The target is a TusA family sulfurtransferase from Hyphomicrobiales. Its site combines a pair of β-strands with a neighboring helix, and the binder is a nanobody (VHH).

Target sequence: MDTIPLDLRGLKCPLPVLRVRKALSMAQAGTLLVVHCTDPMAAIDLPNLARETGNVIERQGDADGAIVFHIRKAA

Starting nanobody: QVQLVETGGGLVQPGGSLRLSCTASGFTLGDYAMNWVRQAPGKGLEWLSGISASGGFAYYVDSVKGRFTISRDNAKNTLYLQMNSLQPDDTAVYFCARSDDKYMFGPVDMDYWGQGTQVTVSS

Predicted structure:
């Protein structure tokens, strides 16, 4: 079971979405992406991306000035 | 001794509002992210919303976004759900649930649940 960290702090729209979309397209089913970002647009864009691509946000929150997403690549 | 107790449910007409409270005992609410979940009659559990321990980050599923507001008062060890524009499809038992994490909430890994409060929206 793979966990892939993505540190996208400092990146602004549309870069966080593009990086996560690419990582999801390359990930095997069951992979967990742990995404850190700081752009407030990511809090809107990443849940939308997960829904559009059929993937699951298992957890989300904030820590140390970052927004954090746990995105599970679906089967 | 960890307990969560929901209150504030009841019967309301379509378009009405209710505010649910979830009071924690046996732990400090401010150390945990929290969630609201509901179960309509004969249906499975539906995760609705979560909020970080500080209250600084919250998220809502599309079906309730704009109508429901999650909030917390850590000094009172209490979580809230303000529900506006209620419709019959919102009829359910509503549960608060604790995440196993301070910062992260979501439909996975909720460790303690309240017993629920009934909300019935009917004309």
């Amino acid at each position: 079971m793979d966990t892939i960290p993505l540190d996208l702090r400092g990146l602004k729209c549309p870069l966080p979405v593009l990086r996560v979309r690419k990582a999801l397209s390359m990930a095997q089913a069951g992979t967990l992406l742990v995404v850190h970002c700081t752009d407030p647009m990511a809090a809107i864009d990443l849940p939308n991306l997960a829904r559009e691509t059929g993937n699951v946000i298992e957890r989300q929150g904030d820590a140390d000035g970052a927004i954090v997403f746990h995105i599970r690549k679906a089967a | 001794q960890v307990q969560l107790v929901e209150t504030g449910g009841g019967l309301v007409q379509p378009g009405g509002s209710l505010r649910l409270s979830c009071t924690a005992s046996g732990f400090t609410l401010g150390d945990y992210a929290m969630n609201w979940v509901r179960q309509a009659p004969g249906k499975g559990l539906e995760w609705l919303s979560g909020i970080s321990a500080s209250g600084g980050f919250a998220y809502y599923v599309d079906s309730v976004k704009g109508r429901f507001t999650i909030s917390r008062d850590n000094a009172k060890n209490t979580l809230y759900l303000q529900m506006n524009s209620l419709q019959p499809d919102d009829t359910a038992v509503y549960f608060c649930a604790r995440s196993d994490d301070k910062y992260m909430f979501g439909p996975v890994d909720m460790d303690y649940w309240g017993q629920g409060t009934q909300v019935t929206v009917s004309s």

Residues are numbered sequentially along each chain, not by an antibody scheme. The nanobody's CDR2 and CDR3 loops cover the target strand from Glu58 to Asp62, while its own framework Asp62 forms a salt bridge with target Arg51 on the helix. All structures and binding changes are computational predictions for each variant, not measurements.

## Round 1

Together, p.Ser52Asn, p.Asp100His and p.Phe105His are predicted to impair binding severely. Originally, binder Ser52 hydrogen-bonds to target Asp62, Asp100 pairs with target Arg59, and Phe105 lies against target Gln60. The variant cannot be placed reliably, and the loss cannot be assigned to any one replacement.

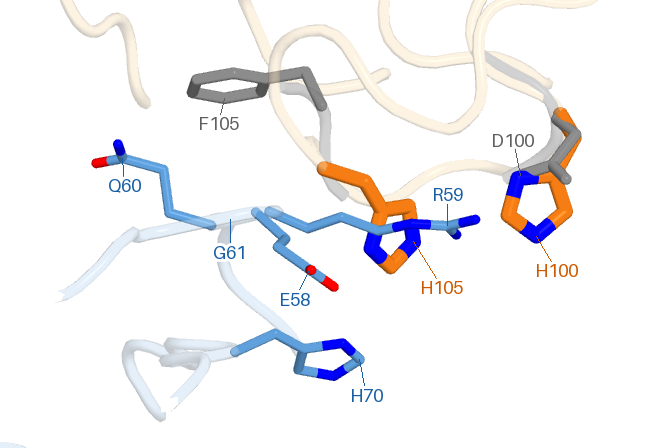
Replacements p.Phe105His and p.Asp100His are overlaid on the earlier pose near target Arg59 and Gln60, with old side chains gray, new ones orange and target residues blue. Each close-up shows one of several predicted models, with close polar atoms joined by dashes; the discussion ignores those that don't recur across predictions.

## Round 2

With p.Gly106Trp, predicted affinity falls sharply. Gly106 in CDR3 only grazes target Glu58 and Arg59, yet tryptophan here leaves no dependable binding mode. The loop may lack room for an indole ring, or need the backbone freedom of glycine.

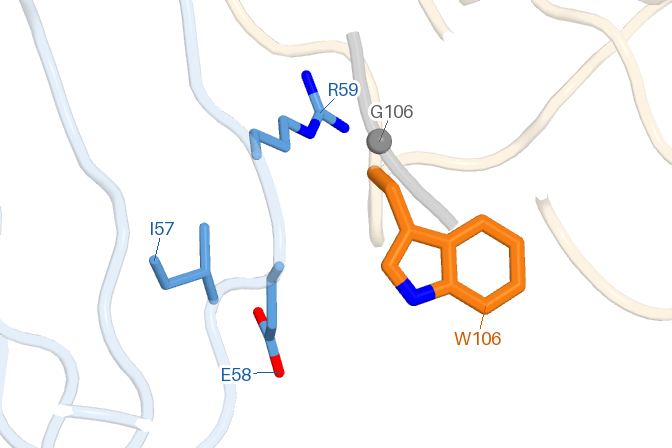
Replacement p.Gly106Trp is overlaid on the earlier pose beside target Ile57, Glu58 and Arg59.

## Round 3

The combination of p.Asp100Glu, p.Tyr103Phe and p.Met104Phe comes out far behind in the prediction. Among these CDR3 residues, Asp100 pairs with target Arg59, Tyr103 makes marginal contact, and Met104 packs across both strands. Charge and hydrophobic character are largely preserved, so altered shape may explain why the variant's placement becomes uncertain.

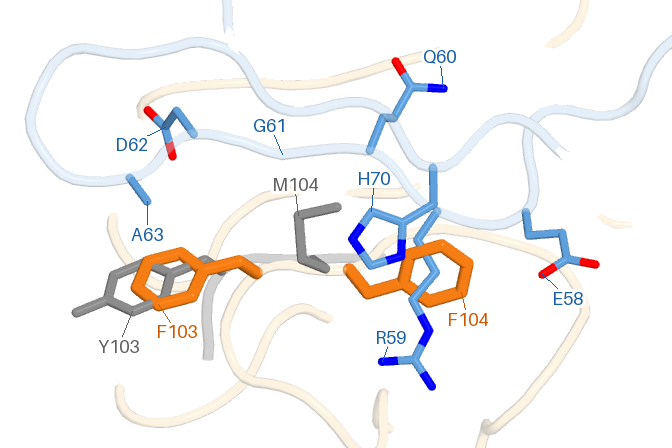
Replacements p.Met104Phe and p.Tyr103Phe appear on the earlier pose with target Glu58 through Ala63 and His70.

## Round 4

Replacement p.Ser52Arg is computed to be highly unfavorable. Ser52 in CDR2 hydrogen-bonds to target Asp62. Arginine could in principle pair with that carboxylate, but no reliable complex emerges, suggesting that it is too long for the space.

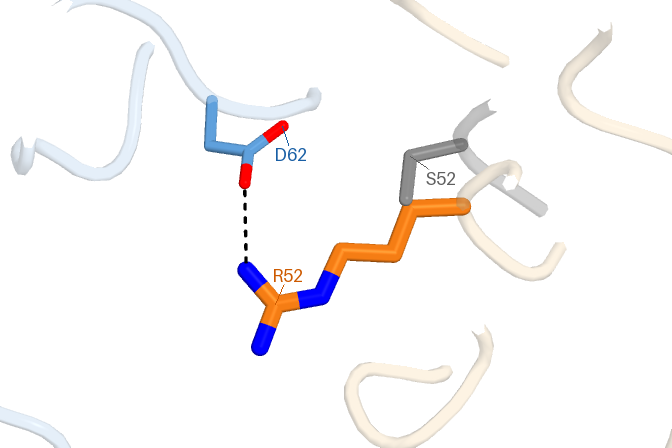
Replacement p.Ser52Arg is shown with target Asp62.

## Round 5

With p.Gly106Pro, the modelled interaction gets much weaker. The glycine's faint contacts with target Glu58 and Arg59 do not explain the loss of a defined pose. Proline restricts the backbone, so this result, like that for tryptophan, may reflect a loop conformation best suited to glycine.

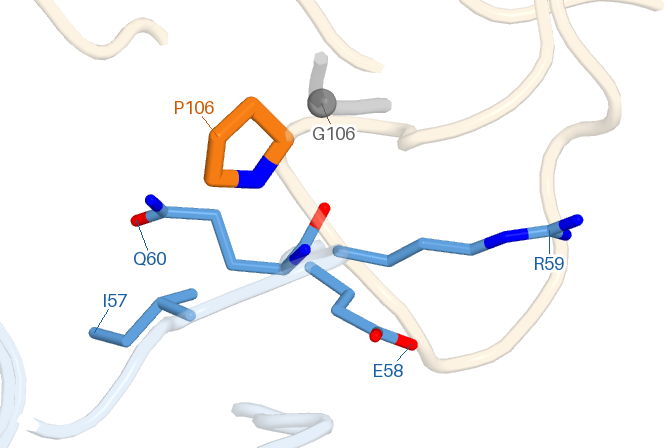
Replacement p.Gly106Pro is laid onto the earlier pose beside target Ile57 through Gln60.

## Round 6

Combining p.Asp101Glu, p.Phe105Pro and p.Val108Ile makes predicted affinity fall steeply. Binder Asp101 brushes target Arg59, Val108 rests on target Glu58, and Phe105 shares a backbone hydrogen bond with target Gln60. Proline lacks an amide hydrogen and could disturb that pairing, although its effect is not isolated and the new contacts are uncertain.

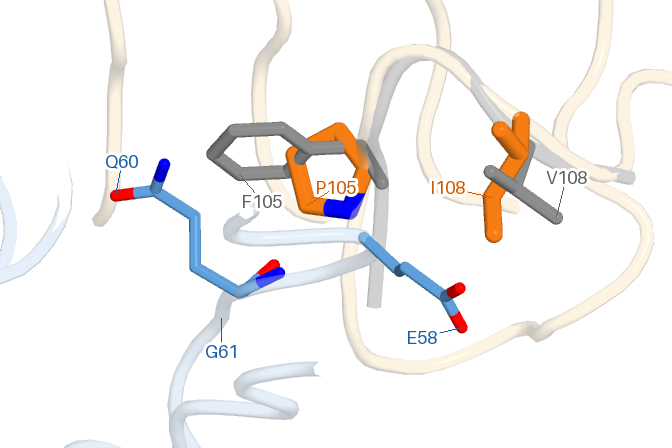
Replacements p.Phe105Pro and p.Val108Ile appear on the earlier pose with target Glu58, Gln60 and Gly61.

## Round 7

Replacement p.Ser52Tyr is predicted to impair binding greatly. Tyrosine retains a hydroxyl but holds it much farther from the binder backbone, probably too far out to reproduce serine's bond to target Asp62. The nanobody has no clear position on the target.

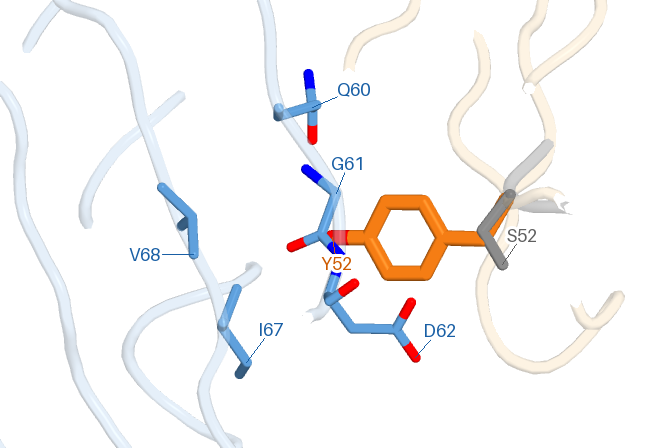
Replacement p.Ser52Tyr is overlaid on the earlier pose near target Gly61, Asp62 and Ile67.

## Round 8

On its own, p.Phe105His comes out far behind in the prediction. Binder Phe105 engages target Gln60 through both packing and a backbone hydrogen bond. Histidine could make the same bond but gives no trustworthy pose, suggesting that the larger, nonpolar phenyl ring helps seat CDR3.

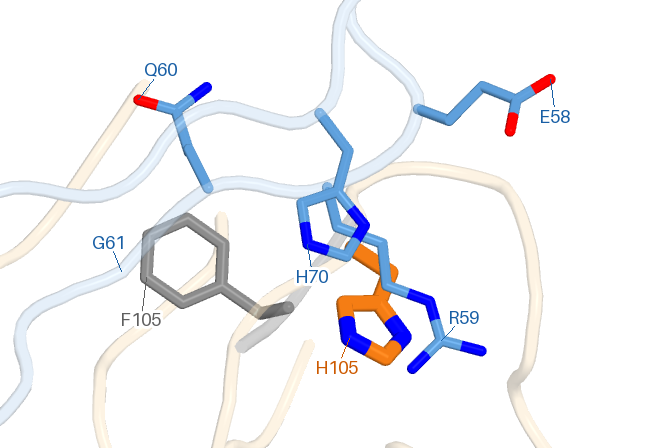
Replacement p.Phe105His appears on the earlier pose with target Glu58 through Gly61 and His70.

## Round 9

Predicted affinity falls markedly with p.Ser52Met. Methionine cannot donate serine's hydrogen bond to target Asp62, and the complex becomes poorly defined. Alongside the arginine and tyrosine results, this points to a need for a small residue at binder position 52.

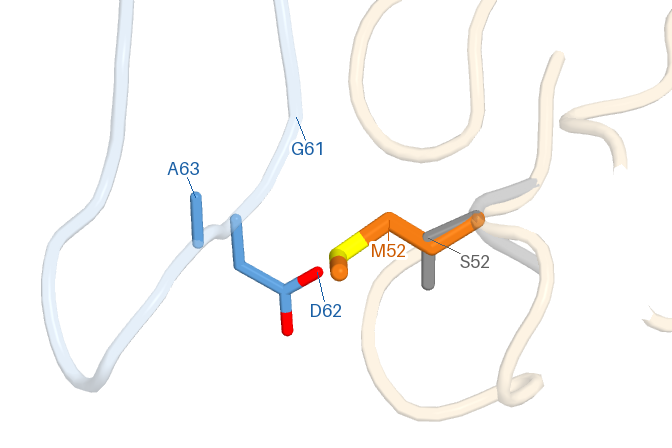
Replacement p.Ser52Met is laid onto the earlier pose beside target Gly61, Asp62 and Ala63.

## Round 10

The set p.Asp100Tyr, p.Gly106Ser and p.Pro107Gln is computed to be strongly unfavorable. It removes a charge that pairs with target Arg59 and alters the binder's glycine-proline segment, which skims target Glu58. Either change could account for the absence of a reliable pose.

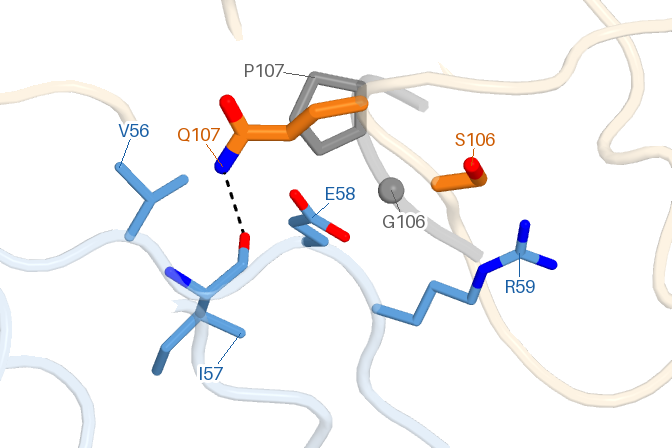
Replacements p.Pro107Gln and p.Gly106Ser are shown with target Val56 through Arg59.

## Round 11

With p.Tyr59Met, p.Phe105Tyr and p.Gly106His, the modelled interaction gets far weaker. Beforehand, binder Tyr59 lies against target Pro47 and Gln60, and Phe105 also meets that glutamine. The new contacts cannot be established. Losing binder Gly106 may be enough, so little can be inferred about Met59 or Tyr105.

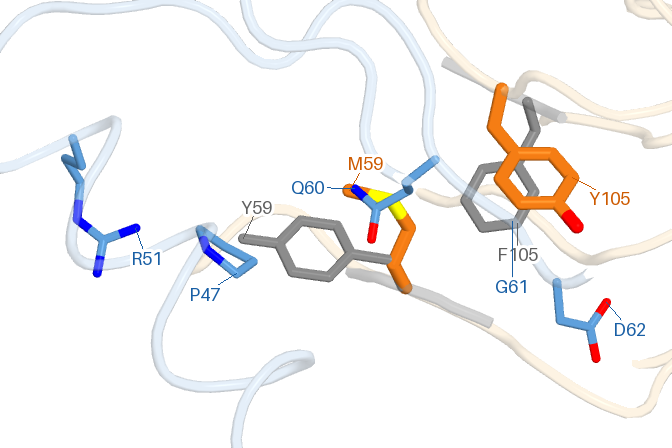
Replacements p.Phe105Tyr and p.Tyr59Met appear on the earlier pose near target Pro47, Arg51 and Gln60.

## Round 12

Replacement p.Met104Arg is predicted to impair binding severely. Binder Met104 spans target Arg59, Gln60, Gly61, Val68 and His70, whereas the arginine variant has no settled placement. A positive charge is probably costly to bury here, particularly next to target Arg59.

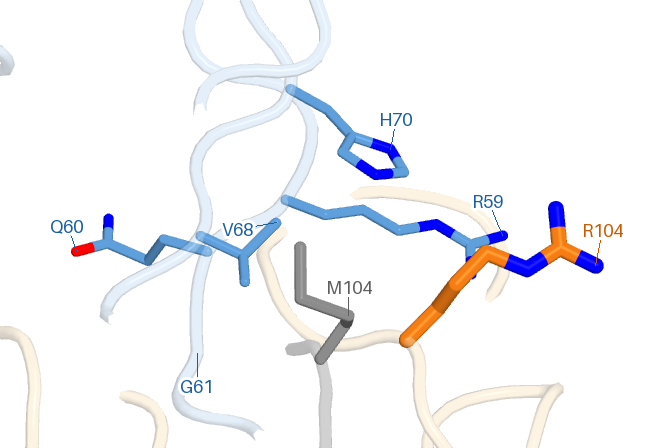
Replacement p.Met104Arg is overlaid on the earlier pose near target Arg59, Val68 and His70.

## Round 13

With p.Phe57Tyr, predicted affinity rises. The CDR2 ring keeps its packing against target Gln60, Gly61, Asp62 and Ile67, and gains a hydrogen bond to Gln60. The added hydroxyl likely helps by supplying a polar contact without sacrificing aromatic surface. This variant replaces the start as the best design so far.

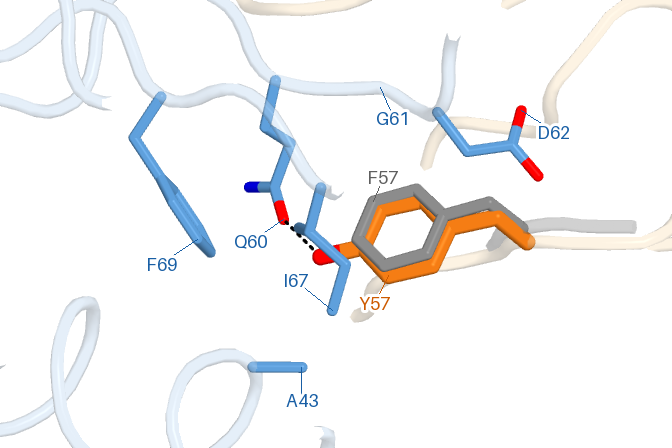
Replacement p.Phe57Tyr is shown with target Ala43, Gln60, Gly61, Asp62, Ile67 and Phe69.

## Round 14

A variant carrying p.Tyr57Phe, p.Gly106Glu and p.Pro107Ala comes out far behind the best design so far in the prediction. It gives up the hydroxyl that bonds to target Gln60 and the proline now resting on target Glu58, and its pose is unreliable. Because Phe57 supports a defined complex in the starting design, the CDR3 replacements are the likelier cause.

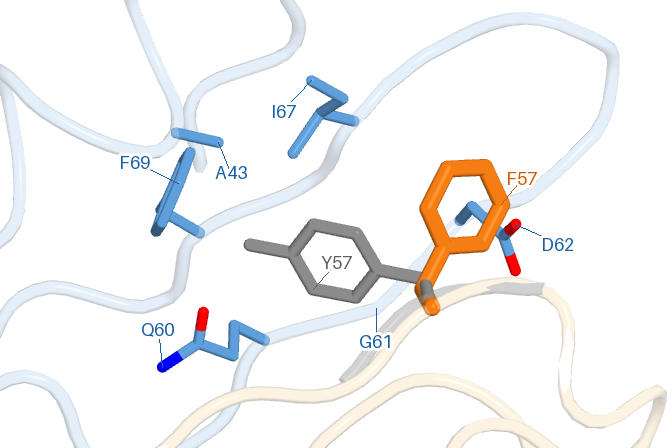
Replacement p.Tyr57Phe appears on the earlier pose near target Gln60, Asp62 and Ile67.

## Round 15

Together, p.Ala53Gly, p.Tyr103Asn and p.Asp109Glu are predicted to improve binding. Binder position 53 has no persistent target contact before or after. Tyr103 packs against target Ala63, whereas Asn103 only skirts target Gln60 to Asp62, and Glu109 preserves aspartate's packing and salt bridge with target Arg59. These contacts do not explain the gain. All three replacements are carried forward with Tyr57.

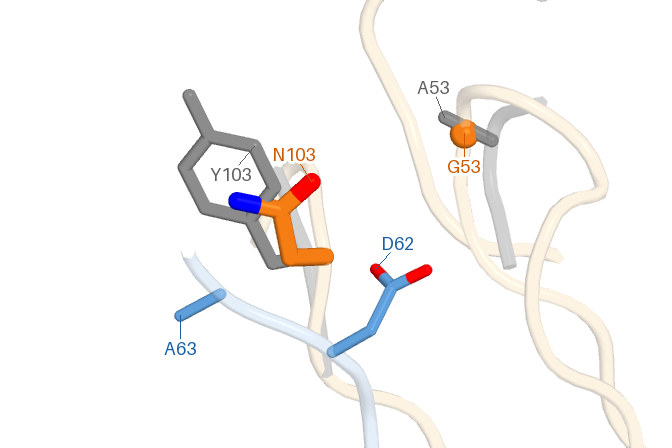
Replacements p.Tyr103Asn and p.Ala53Gly are shown with target Asp62 and Ala63.

## Round 16

Replacement p.Tyr57Asn is computed to be highly unfavorable. Binder Tyr57 now covers target Ala43, Gln60, Gly61, Asp62 and Ile67 while hydrogen-bonding to Gln60. Asparagine exchanges all of this for a hydrogen bond to the backbone of target Gly61, apparently a poor substitute for the ring's broad packing.

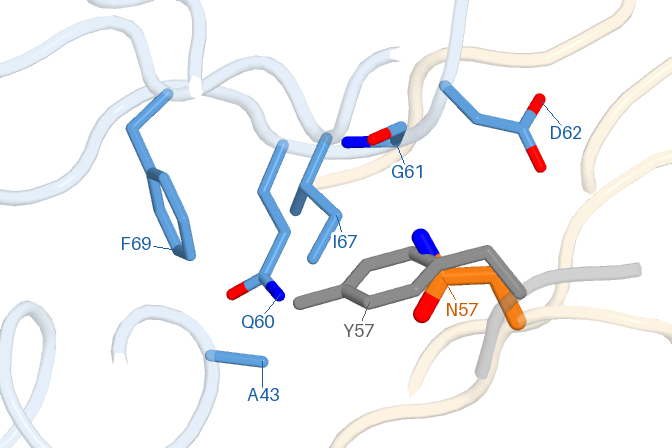
Replacement p.Tyr57Asn is shown near target Ala43, Gln60, Gly61 and Ile67.

## Round 17

With p.Phe105Ile, predicted affinity falls steeply. Phenylalanine's packing and backbone bond with target Gln60 give way to an uncertain pose. Isoleucine is hydrophobic but branched and not flat, so together with the histidine result this suggests that binder position 105 depends on the phenyl ring's size and shape.

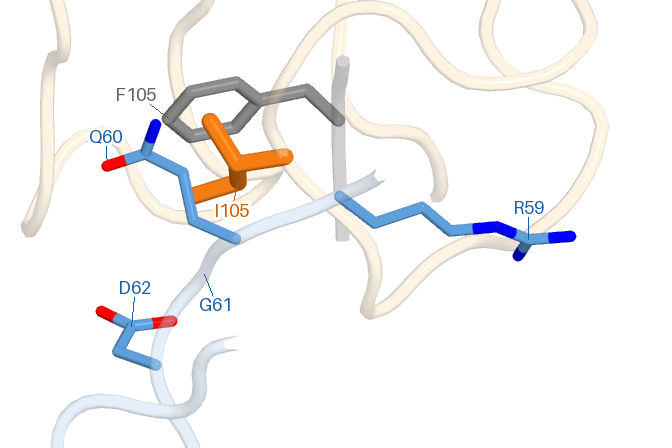
Replacement p.Phe105Ile is laid onto the earlier pose beside target Arg59 through Asp62.

## Round 18

Combining p.Asn103Gln, p.Phe105Leu and p.Gly106Pro makes the modelled interaction much weaker. Binder Asn103 and Gly106 contact the strand only lightly, while Phe105 holds target Gln60, and no dependable complex survives their replacement. Pro106 alone is damaging in round 5, and losing the ring may add to its effect.

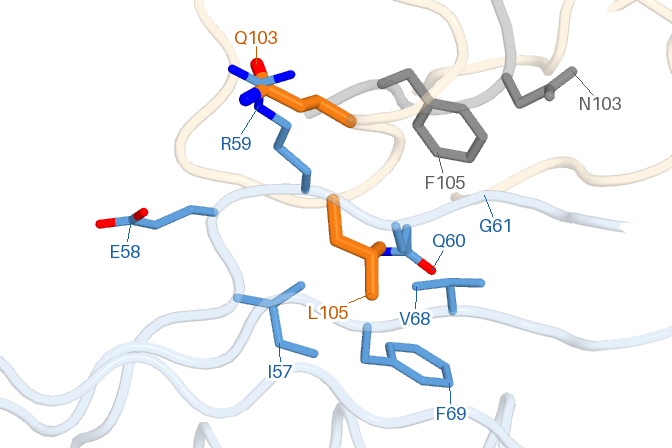
Replacements p.Phe105Leu and p.Asn103Gln appear on the earlier pose with target Ile57 through Gly61, Val68 and Phe69.

## Round 19

Replacement p.Tyr59Asn comes out ahead in the prediction. This CDR2 position loses its contact with target Pro47 but still packs against target Gln60, and gains hydrogen bonds to that glutamine and the backbone of target Ala43. A compact amide seems to suit these polar groups better than the ring does. The replacement is kept.

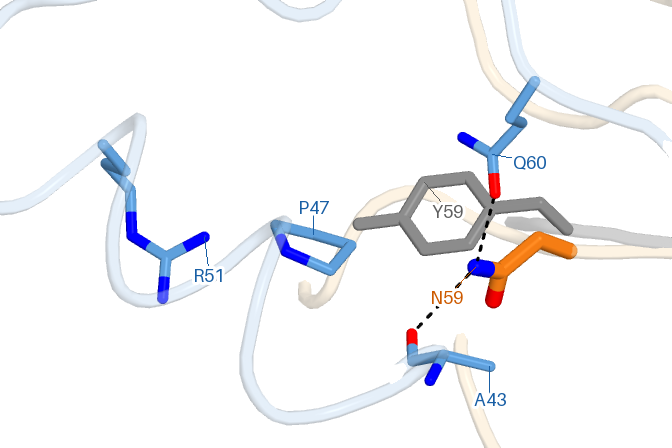
Replacement p.Tyr59Asn is shown with target Ala43, Pro47, Arg51 and Gln60.

## Final design and site preferences

The best design overall carries p.Ala53Gly, p.Phe57Tyr, p.Tyr59Asn, p.Tyr103Asn and p.Asp109Glu. It comes out far ahead of the start in the prediction, with a confidently modelled interface.

Final nanobody: QVQLVETGGGLVQPGGSLRLSCTASGFTLGDYAMNWVRQAPGKGLEWLSGISGSGGYANYVDSVKGRFTISRDNAKNTLYLQMNSLQPDDTAVYFCARSDDKNMFGPVEMDYWGQGTQVTVSS

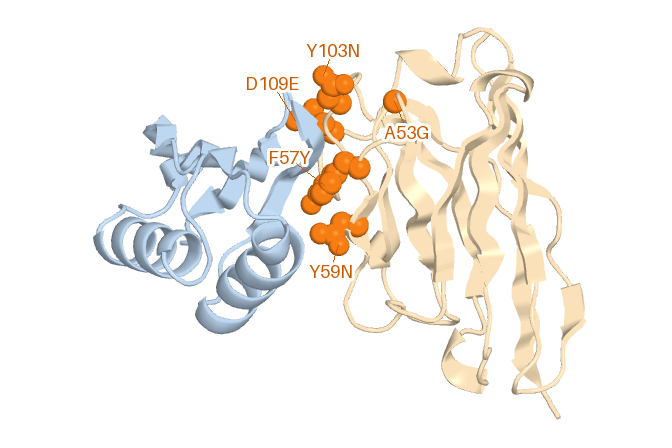
The final complex is shown with the target pale blue, the binder pale orange and side chains that differ from the start as orange spheres.

The predictions favor a binder that surrounds target Gln60 with packing and hydrogen bonds. On the nanobody, this means a hydroxyl-bearing ring at position 57, a short amide at 59, and phenylalanine at 105 with its backbone paired to the strand. Beside them, flexible, uncharged Met104 reaches across to target Val68 and His70, while binder Pro107 and Val108 rest on target Glu58. Acidic side chains complete the interface, with binder Asp100 and Glu109 engaging target Arg59 and framework Asp62 engaging target Arg51.

The predictions also favor keeping binder Ser52 and Gly106 small, although neither is a main contact in the final complex. They disfavor bulky residues at 52, tryptophan or proline at 106, arginine at 104, histidine or isoleucine at 105, and trading the ring at 57 for a small polar side chain.